# Gripping an exposed loop on a NUDIX protein

How does a small helical protein hold a surface that mixes greasy side chains, backbone polar groups and charges? It must cover the nonpolar parts while finding partners for the polar ones. This site on a NUDIX domain-containing protein from the Acinetobacter calcoaceticus/baumannii complex poses that problem for an 82-residue minibinder.

Target sequence: YATPKLDVRAVVFKENKLLLAKEIGDGRWSIPGGWADVGYSASENAEKEVLEETGLSVRAIKLLALTDRTKHPHPPMFLHVYKAFFWCEIIDGELTPSIETPEVGFFGRDELPPISTARVTEEQIQQFFDYLESVPEITKFD

Starting binder: NKWLERELAKMPPAANVPPAGAKAAYEKLFRIGRRLLDERDEAGADIFIRALKEQVEQAEAKGRDEFAYYLNFLIEQIREQR

Co-folded model of the target and the binder:
């Protein structure tokens, strides 16, 4: 019996720049994350994905949003997906690319590389930059 | 697979799909892929993937990067769901 698949994403800022990773499959950049693995909580999955993809150790502080992917302007997908976005803070580590994400970096609002719109919308990214001034107290959901 | 052959014959060349039309063109191809997966038509899926890969090459050769992105996304999804 099919259920929606959970995607987790980690929103990480350093010096007002957003952490992005380039996906080997499509050559576009997205917020670190992926499918939630069995055996980890959603926040632990987000933290694990950042470490694996970028070399940074982070701590999830807050759930920013839980979205139904179909209610946002992504290209259609065969799977039904819920996306969880966590606000994360850097603990330590240095940027280290992985096989799955051969390029990683911090980008300012006006210097974004080509975004993987299958994984995150540009509107969502602009909202995350707005949160640098004030992170919402209430998790967004739809 | 005569319906698939007819659908593939209707596909515009990828070089002719501008950025503004890339999502709409993707949505048409997505419906073909969905039907193949729903019917578990493995041979049809193989044929479709080959046609999509040829379209990726055409799109890339003509700088249609947005459509190439959508085409690759569709190929990946079909492979994952087979």

Nothing here is measured in a lab: every structure is predicted, and every effect is judged from the modelled interface.

Binder helices 2 and 4 flank the target's P75, P76, M77 and F78 loop, and helix 4 also reaches target R28 and S116 to A118. Below, residues belong to the binder unless marked as the target's. Each design edits the best design so far, initially the starting binder.

## The loop and the neighbouring arginine

Problem: What does Y26D/F30A/L74I do beside the target loop?

Solution: Predicted binding is much weaker. Y26 covers target P75 and P76 and hydrogen-bonds to the P76 backbone, whereas aspartate keeps only a P76 contact. A30 and I74 both lose target F78, and Q77 loses its backbone bond there. Lost nonpolar cover probably outweighs new hydrogen bonds from R34 and E80.

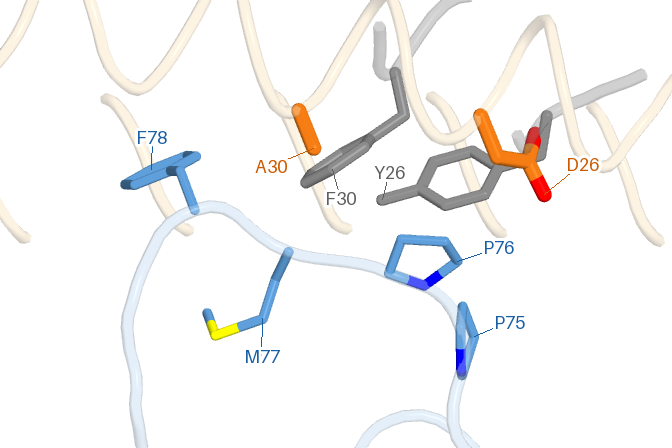
F30A and Y26D beside target P75 to F78, with old side chains gray, new ones orange and target residues blue. Throughout, dashed lines are the polar contacts of just the one model drawn; only those that persist from model to model count as bonds in the text.

Problem: How does G33D/E66Q, on helices 2 and 4, fare?

Solution: The modelled interaction gets much weaker, and the binder cannot be placed reliably. Glutamine cannot reproduce E66's salt bridge to target R28, and aspartate adds charge where G33 grazes target F78. Either could be responsible.

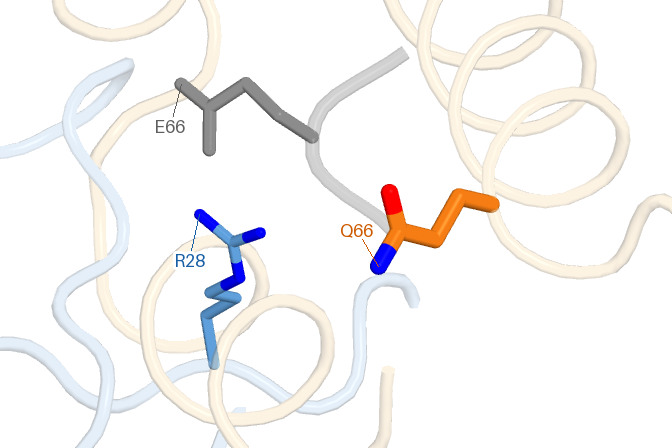
E66Q near target R28, with the variant laid onto the earlier design's pose.

Problem: What follows from E66Y/E76V, both on helix 4?

Solution: Predicted binding weakens. Y66 only brushes target R28 and T117, and V76 gives up a faint contact with target R119. The missing salt bridge seems the greater loss.

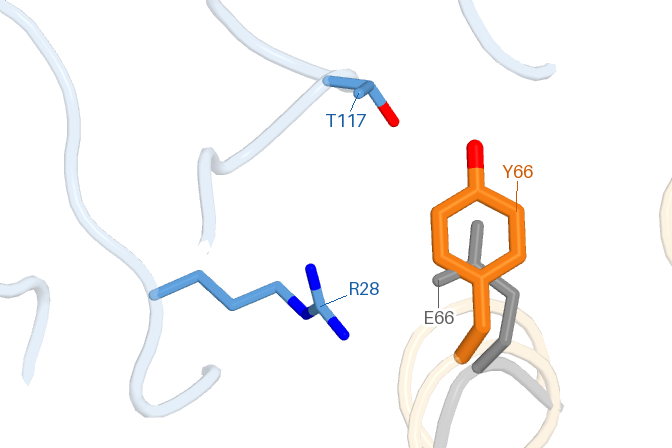
E66Y with target R28 and T117.

Problem: What happens with K23I/F73E?

Solution: The modelled interaction gets weaker. I23 settles against target P75, but E73 abandons the nonpolar patch of target P75, M77 and A118 that phenylalanine covers. Y69 also shifts from target R28 and S116 toward G25 and R119. A carboxylate probably suits this patch poorly.

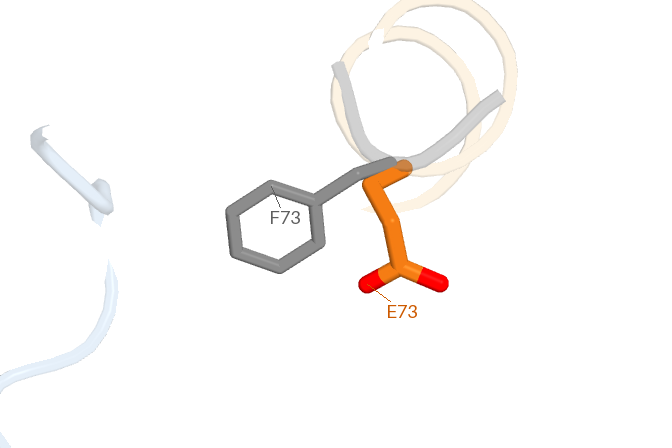
F73E, with the old binder laid onto the new pose and no target residue close enough to draw.

Problem: How does helix 4 respond to E66F/L74F?

Solution: Predicted binding is far weaker, with no dependable pose. F66 has no charge to offer target R28, and F74 might crowd target F78, which leucine contacts. Both explanations remain guesses.

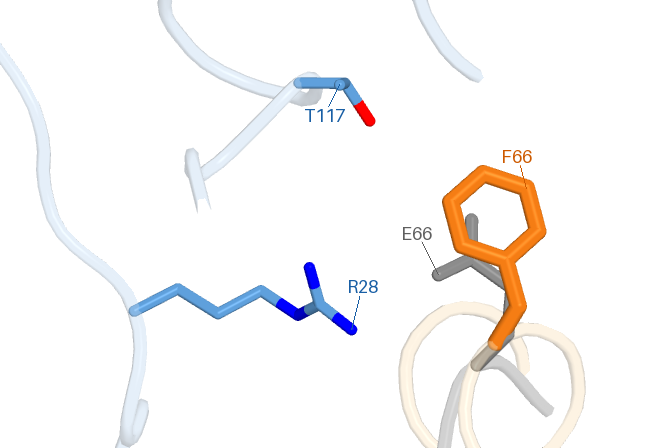
E66F near target R28 and T117.

Problem: What is the effect of L37F/E66R?

Solution: The result is weaker predicted binding. F37 contacts target F78 just as leucine does, but R66 hardly meets target R28, plausibly because like charges repel. R34 gains a bond to the target F78 backbone, while Q81 loses target L79.

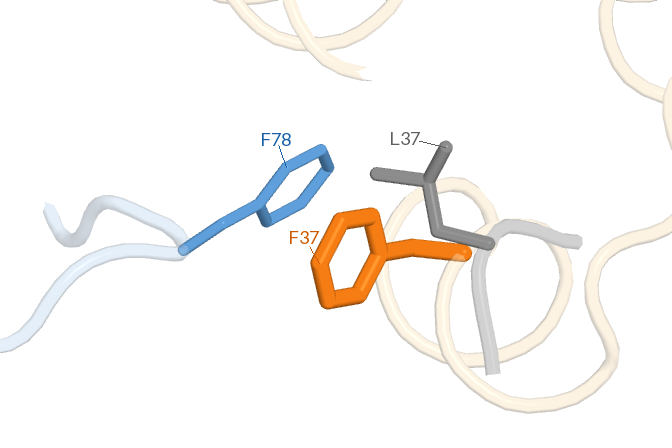
L37F beside target F78.

Problem: Where does F30W/E66N leave the design?

Solution: The modelled interaction weakens. W30 retains phenylalanine's contacts with target P76 to F78, while N66 reduces the salt bridge with target R28 to a hydrogen bond. Losing the charge may be the cost, though tryptophan's bulk could matter too.

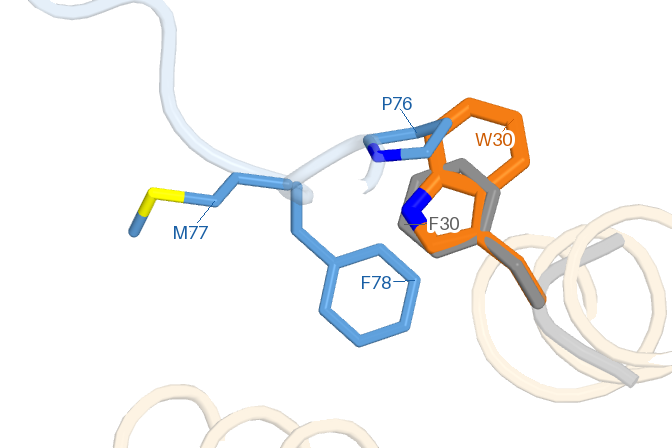
F30W against target P76, M77 and F78.

## The two flanks of the loop

Problem: What does P19A/K23R do on helix 2?

Solution: Predicted binding is stronger. Lysine only skims target P73 to P75, whereas arginine lies against P75 and hydrogen-bonds to the target H74 backbone. Its longer reach and extra donors offer a likely reason. Position 19 stays off the target, though alanine could favor the helix. Both edits carry forward.

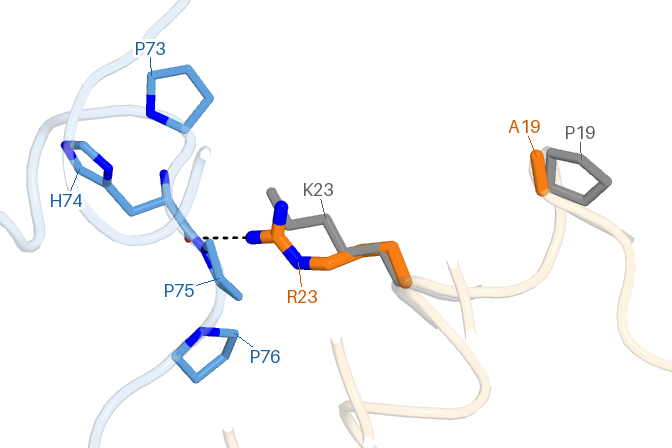
K23R and P19A, shown with target P73 to P76.

Problem: How does N72R/Q81M, on helix 4, compare?

Solution: The modelled interaction gets stronger, and both edits stay. Position 72 still just grazes target G25, and position 81 still meets target F78 and L79. Methionine may suit these greasy neighbours better than glutamine, but the unchanged contacts cannot settle it.

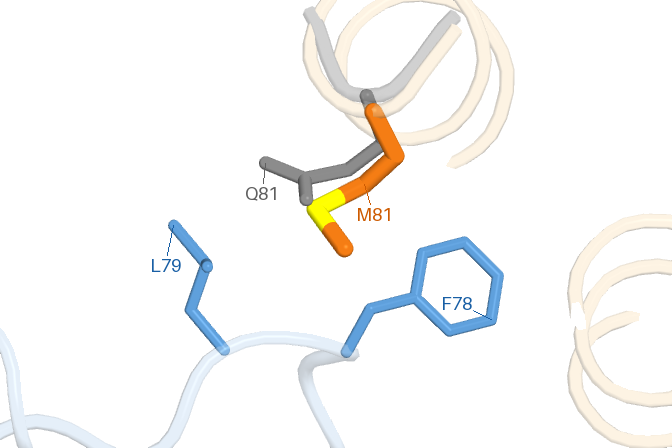
Q81M beside target F78 and L79.

Problem: What comes of Y26H/E27D/I78A?

Solution: Predicted binding becomes much weaker. H26 loses tyrosine's contact with target P75 and its bond to the target P76 backbone. D27 withdraws from target P76, and A78 from target F78. The shorter side chains apparently leave the loop underpacked, despite new backbone bonds from R34 and Q77.

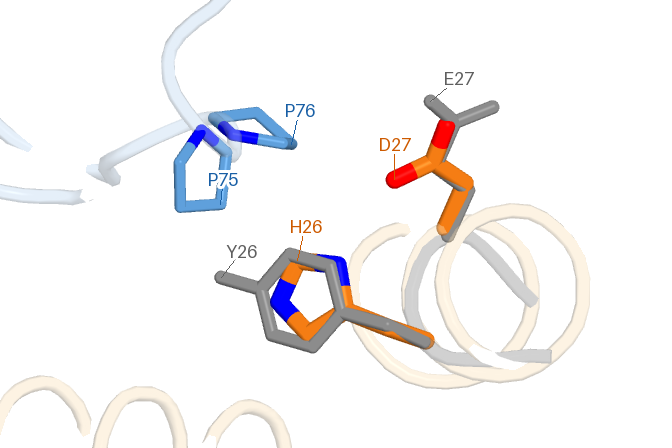
Y26H and E27D near target P75 and P76.

Problem: What does D65Y/Q77I/I78V change?

Solution: The modelled interaction gets weaker. I77 still contacts target M77 and F78 but cannot make glutamine's bond to the F78 backbone, a plausible cause. V78 keeps target F78, and position 65 remains marginal to target R28. A new salt bridge from E76 to target R119 does not compensate.

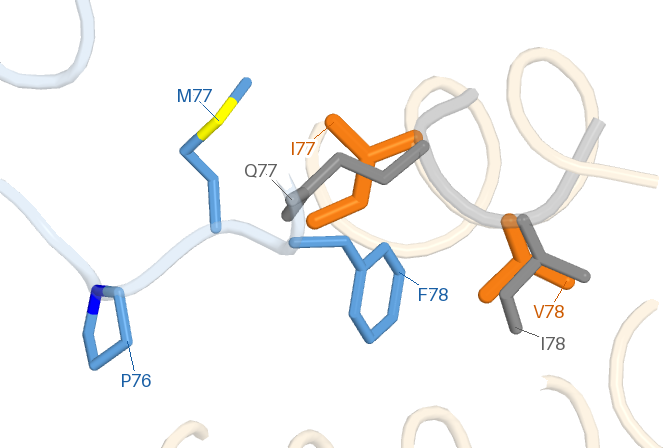
Q77I and I78V with target P76, M77 and F78.

Problem: How does the design fare with F30L/Q77H?

Solution: Predicted binding is far weaker, and the pose becomes uncertain. Both original residues contact target M77 and F78. Histidine may miss glutamine's backbone bond, or leucine may cover too little, and this pair cannot separate the possibilities.

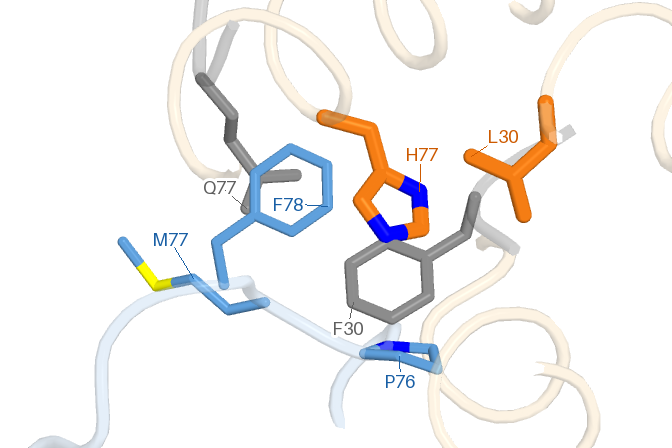
F30L and Q77H near target P76 to F78, with the variant laid onto the earlier design's pose.

## Helix 4 and the rim of the site

Problem: What happens with R72N/F73M/I78Y?

Solution: The modelled interaction weakens. M73 keeps target P75 and A118 but loses target M77, suggesting that a flexible chain fills this patch less well than a ring. Y78 still meets target F78, and N72, a reversal of the earlier edit, still grazes target G25. Either may contribute.

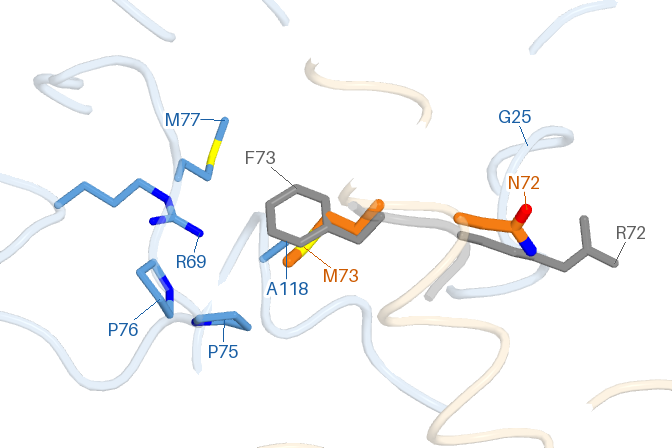
F73M and R72N with target residues including G25, P75, M77 and A118.

Problem: What is the effect of F48L/Y70L/E76M?

Solution: Predicted binding is stronger, making this the best design so far. L70 keeps tyrosine's contact with target P75, M76 brushes target R119, and position 48 on helix 3 remains away from the target. R23 gains a bond to the target P73 backbone, and the D65 backbone bonds to target R28. A subtle reseating may explain the gain, but no single edit can be credited.

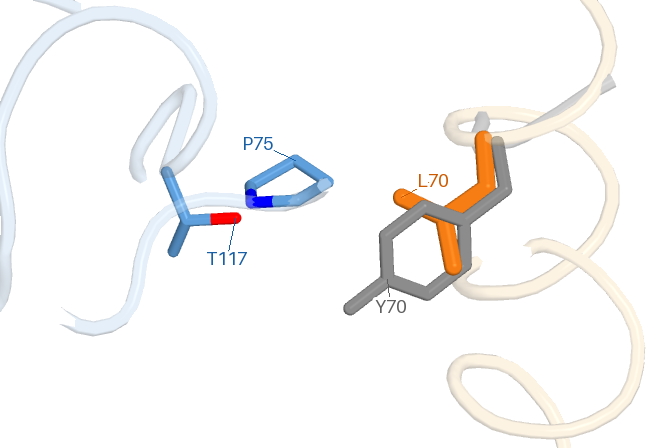
Y70L near target P75 and T117.

Problem: How does R34M/E66Q compare?

Solution: Weaker predicted binding follows. M34 preserves arginine's contact with target F78, while Q66 offers target R28 a hydrogen bond in place of the salt bridge. R23 also slides from target P75 to P76. Every replacement of E66 accompanies a loss, which implicates its charge, although none is tested alone.

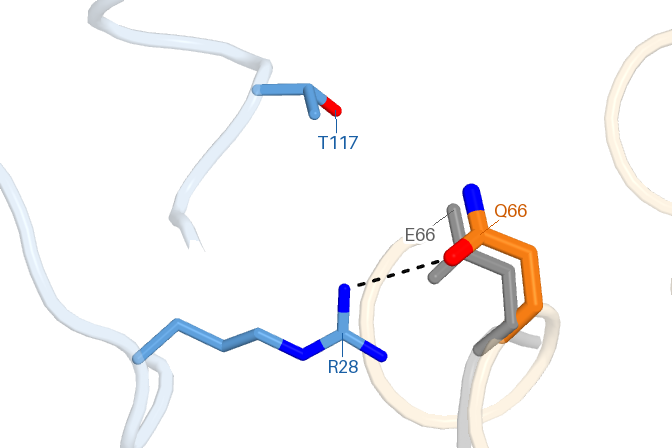
E66Q with target R28 and T117.

## Helix 2 and positions beyond the interface

Problem: What does N1P/F30L/L71S do?

Solution: Predicted binding is about the same, so the edits are not kept. L30 retains phenylalanine's contacts with target P76 to F78, and positions 1 and 71 stay off the target. New contacts, including R72 and M76 with target D26, may offset the lost bonds to target P73 and R28 and M81's lost contact with target F78.

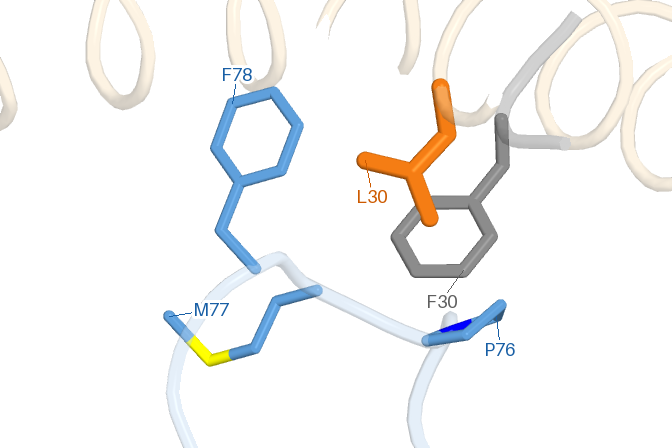
F30L against target P76, M77 and F78.

Problem: What follows from R23Q/D65P?

Solution: The modelled interaction gets weaker. Glutamine only skims target P75 and P76, losing arginine's bonds to the target P73 and H74 backbone. P65 keeps the backbone bond to target R28. Position 23 is thus the likelier cause, though proline could strain helix 4.

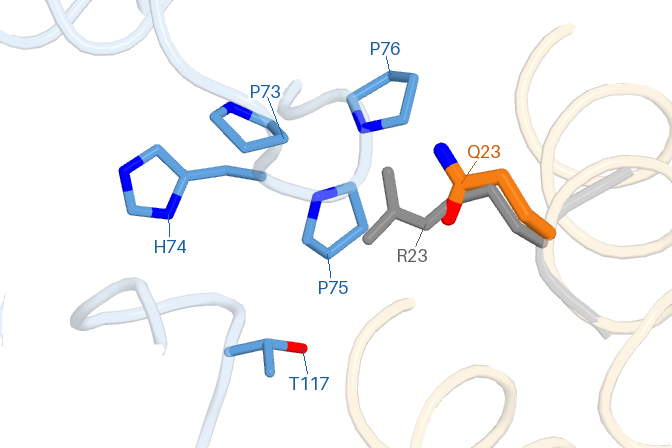
R23Q near target P73 to P76 and T117.

Problem: Where does W3Y/F30L leave the design?

Solution: The modelled interaction is essentially unchanged, and neither edit carries forward. Position 3 on helix 1 stays clear of the target, and L30 again covers target P76 to F78, with similar trades around the rim. Leucine appears tolerated here, which points to Q77H in the earlier F30L/Q77H loss, although the surrounding sequence differs.

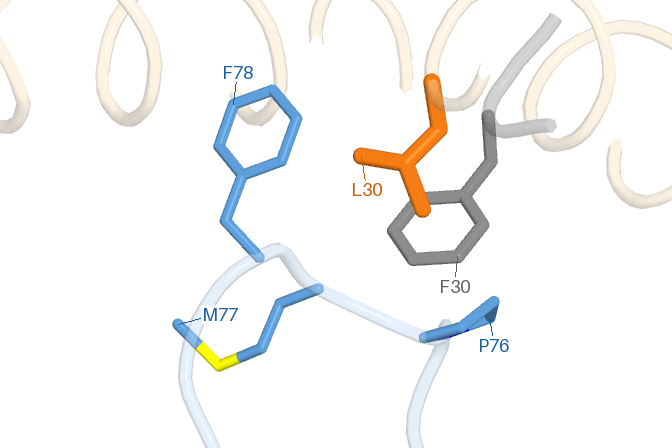
F30L beside target P76 to F78.

## The whole interface

The best design overall carries P19A/K23R/F48L/Y70L/N72R/E76M/Q81M. Its predicted binding is much stronger than the starting binder's, and its interface is modelled with confidence.

Final binder: NKWLERELAKMPPAANVPAAGARAAYEKLFRIGRRLLDERDEAGADILIRALKEQVEQAEAKGRDEFAYLLRFLIMQIREMR

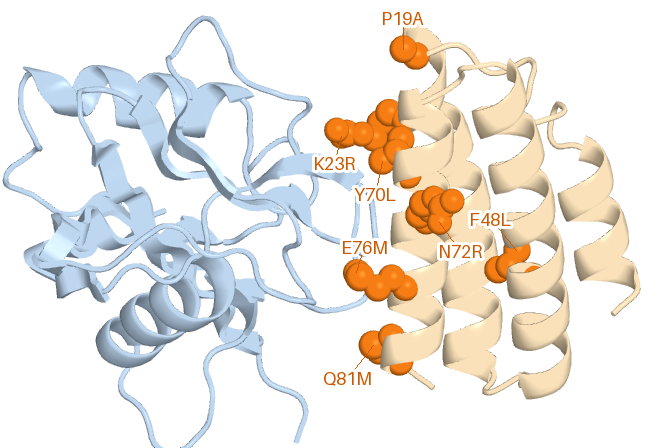
The final complex, with the target pale blue, the binder pale orange and side chains that differ from the start as orange spheres.

The predictions favor close nonpolar cover of target P75 to L79: aromatic Y26 and F73, phenylalanine or leucine at 30, and L37, L70, L74, I78 and M81 around them. They also favor partners for that loop's backbone, supplied by R23, the Y26 hydroxyl and Q77.

Beside the loop, they favor glutamate at 66 facing target R28. The model also has Y69 hydrogen-bonding to target S116 to A118, and E80 pairing with target K5 and W35, although neither position is varied.

Designs fare worse in the predictions when they remove the charge at 66, put an acid at 26 or 73, shrink loop-facing residues to alanine, or replace Q77 or R23 with the side chains tried against the best design so far. Because the edits always come in groups, each of these preferences is an inference.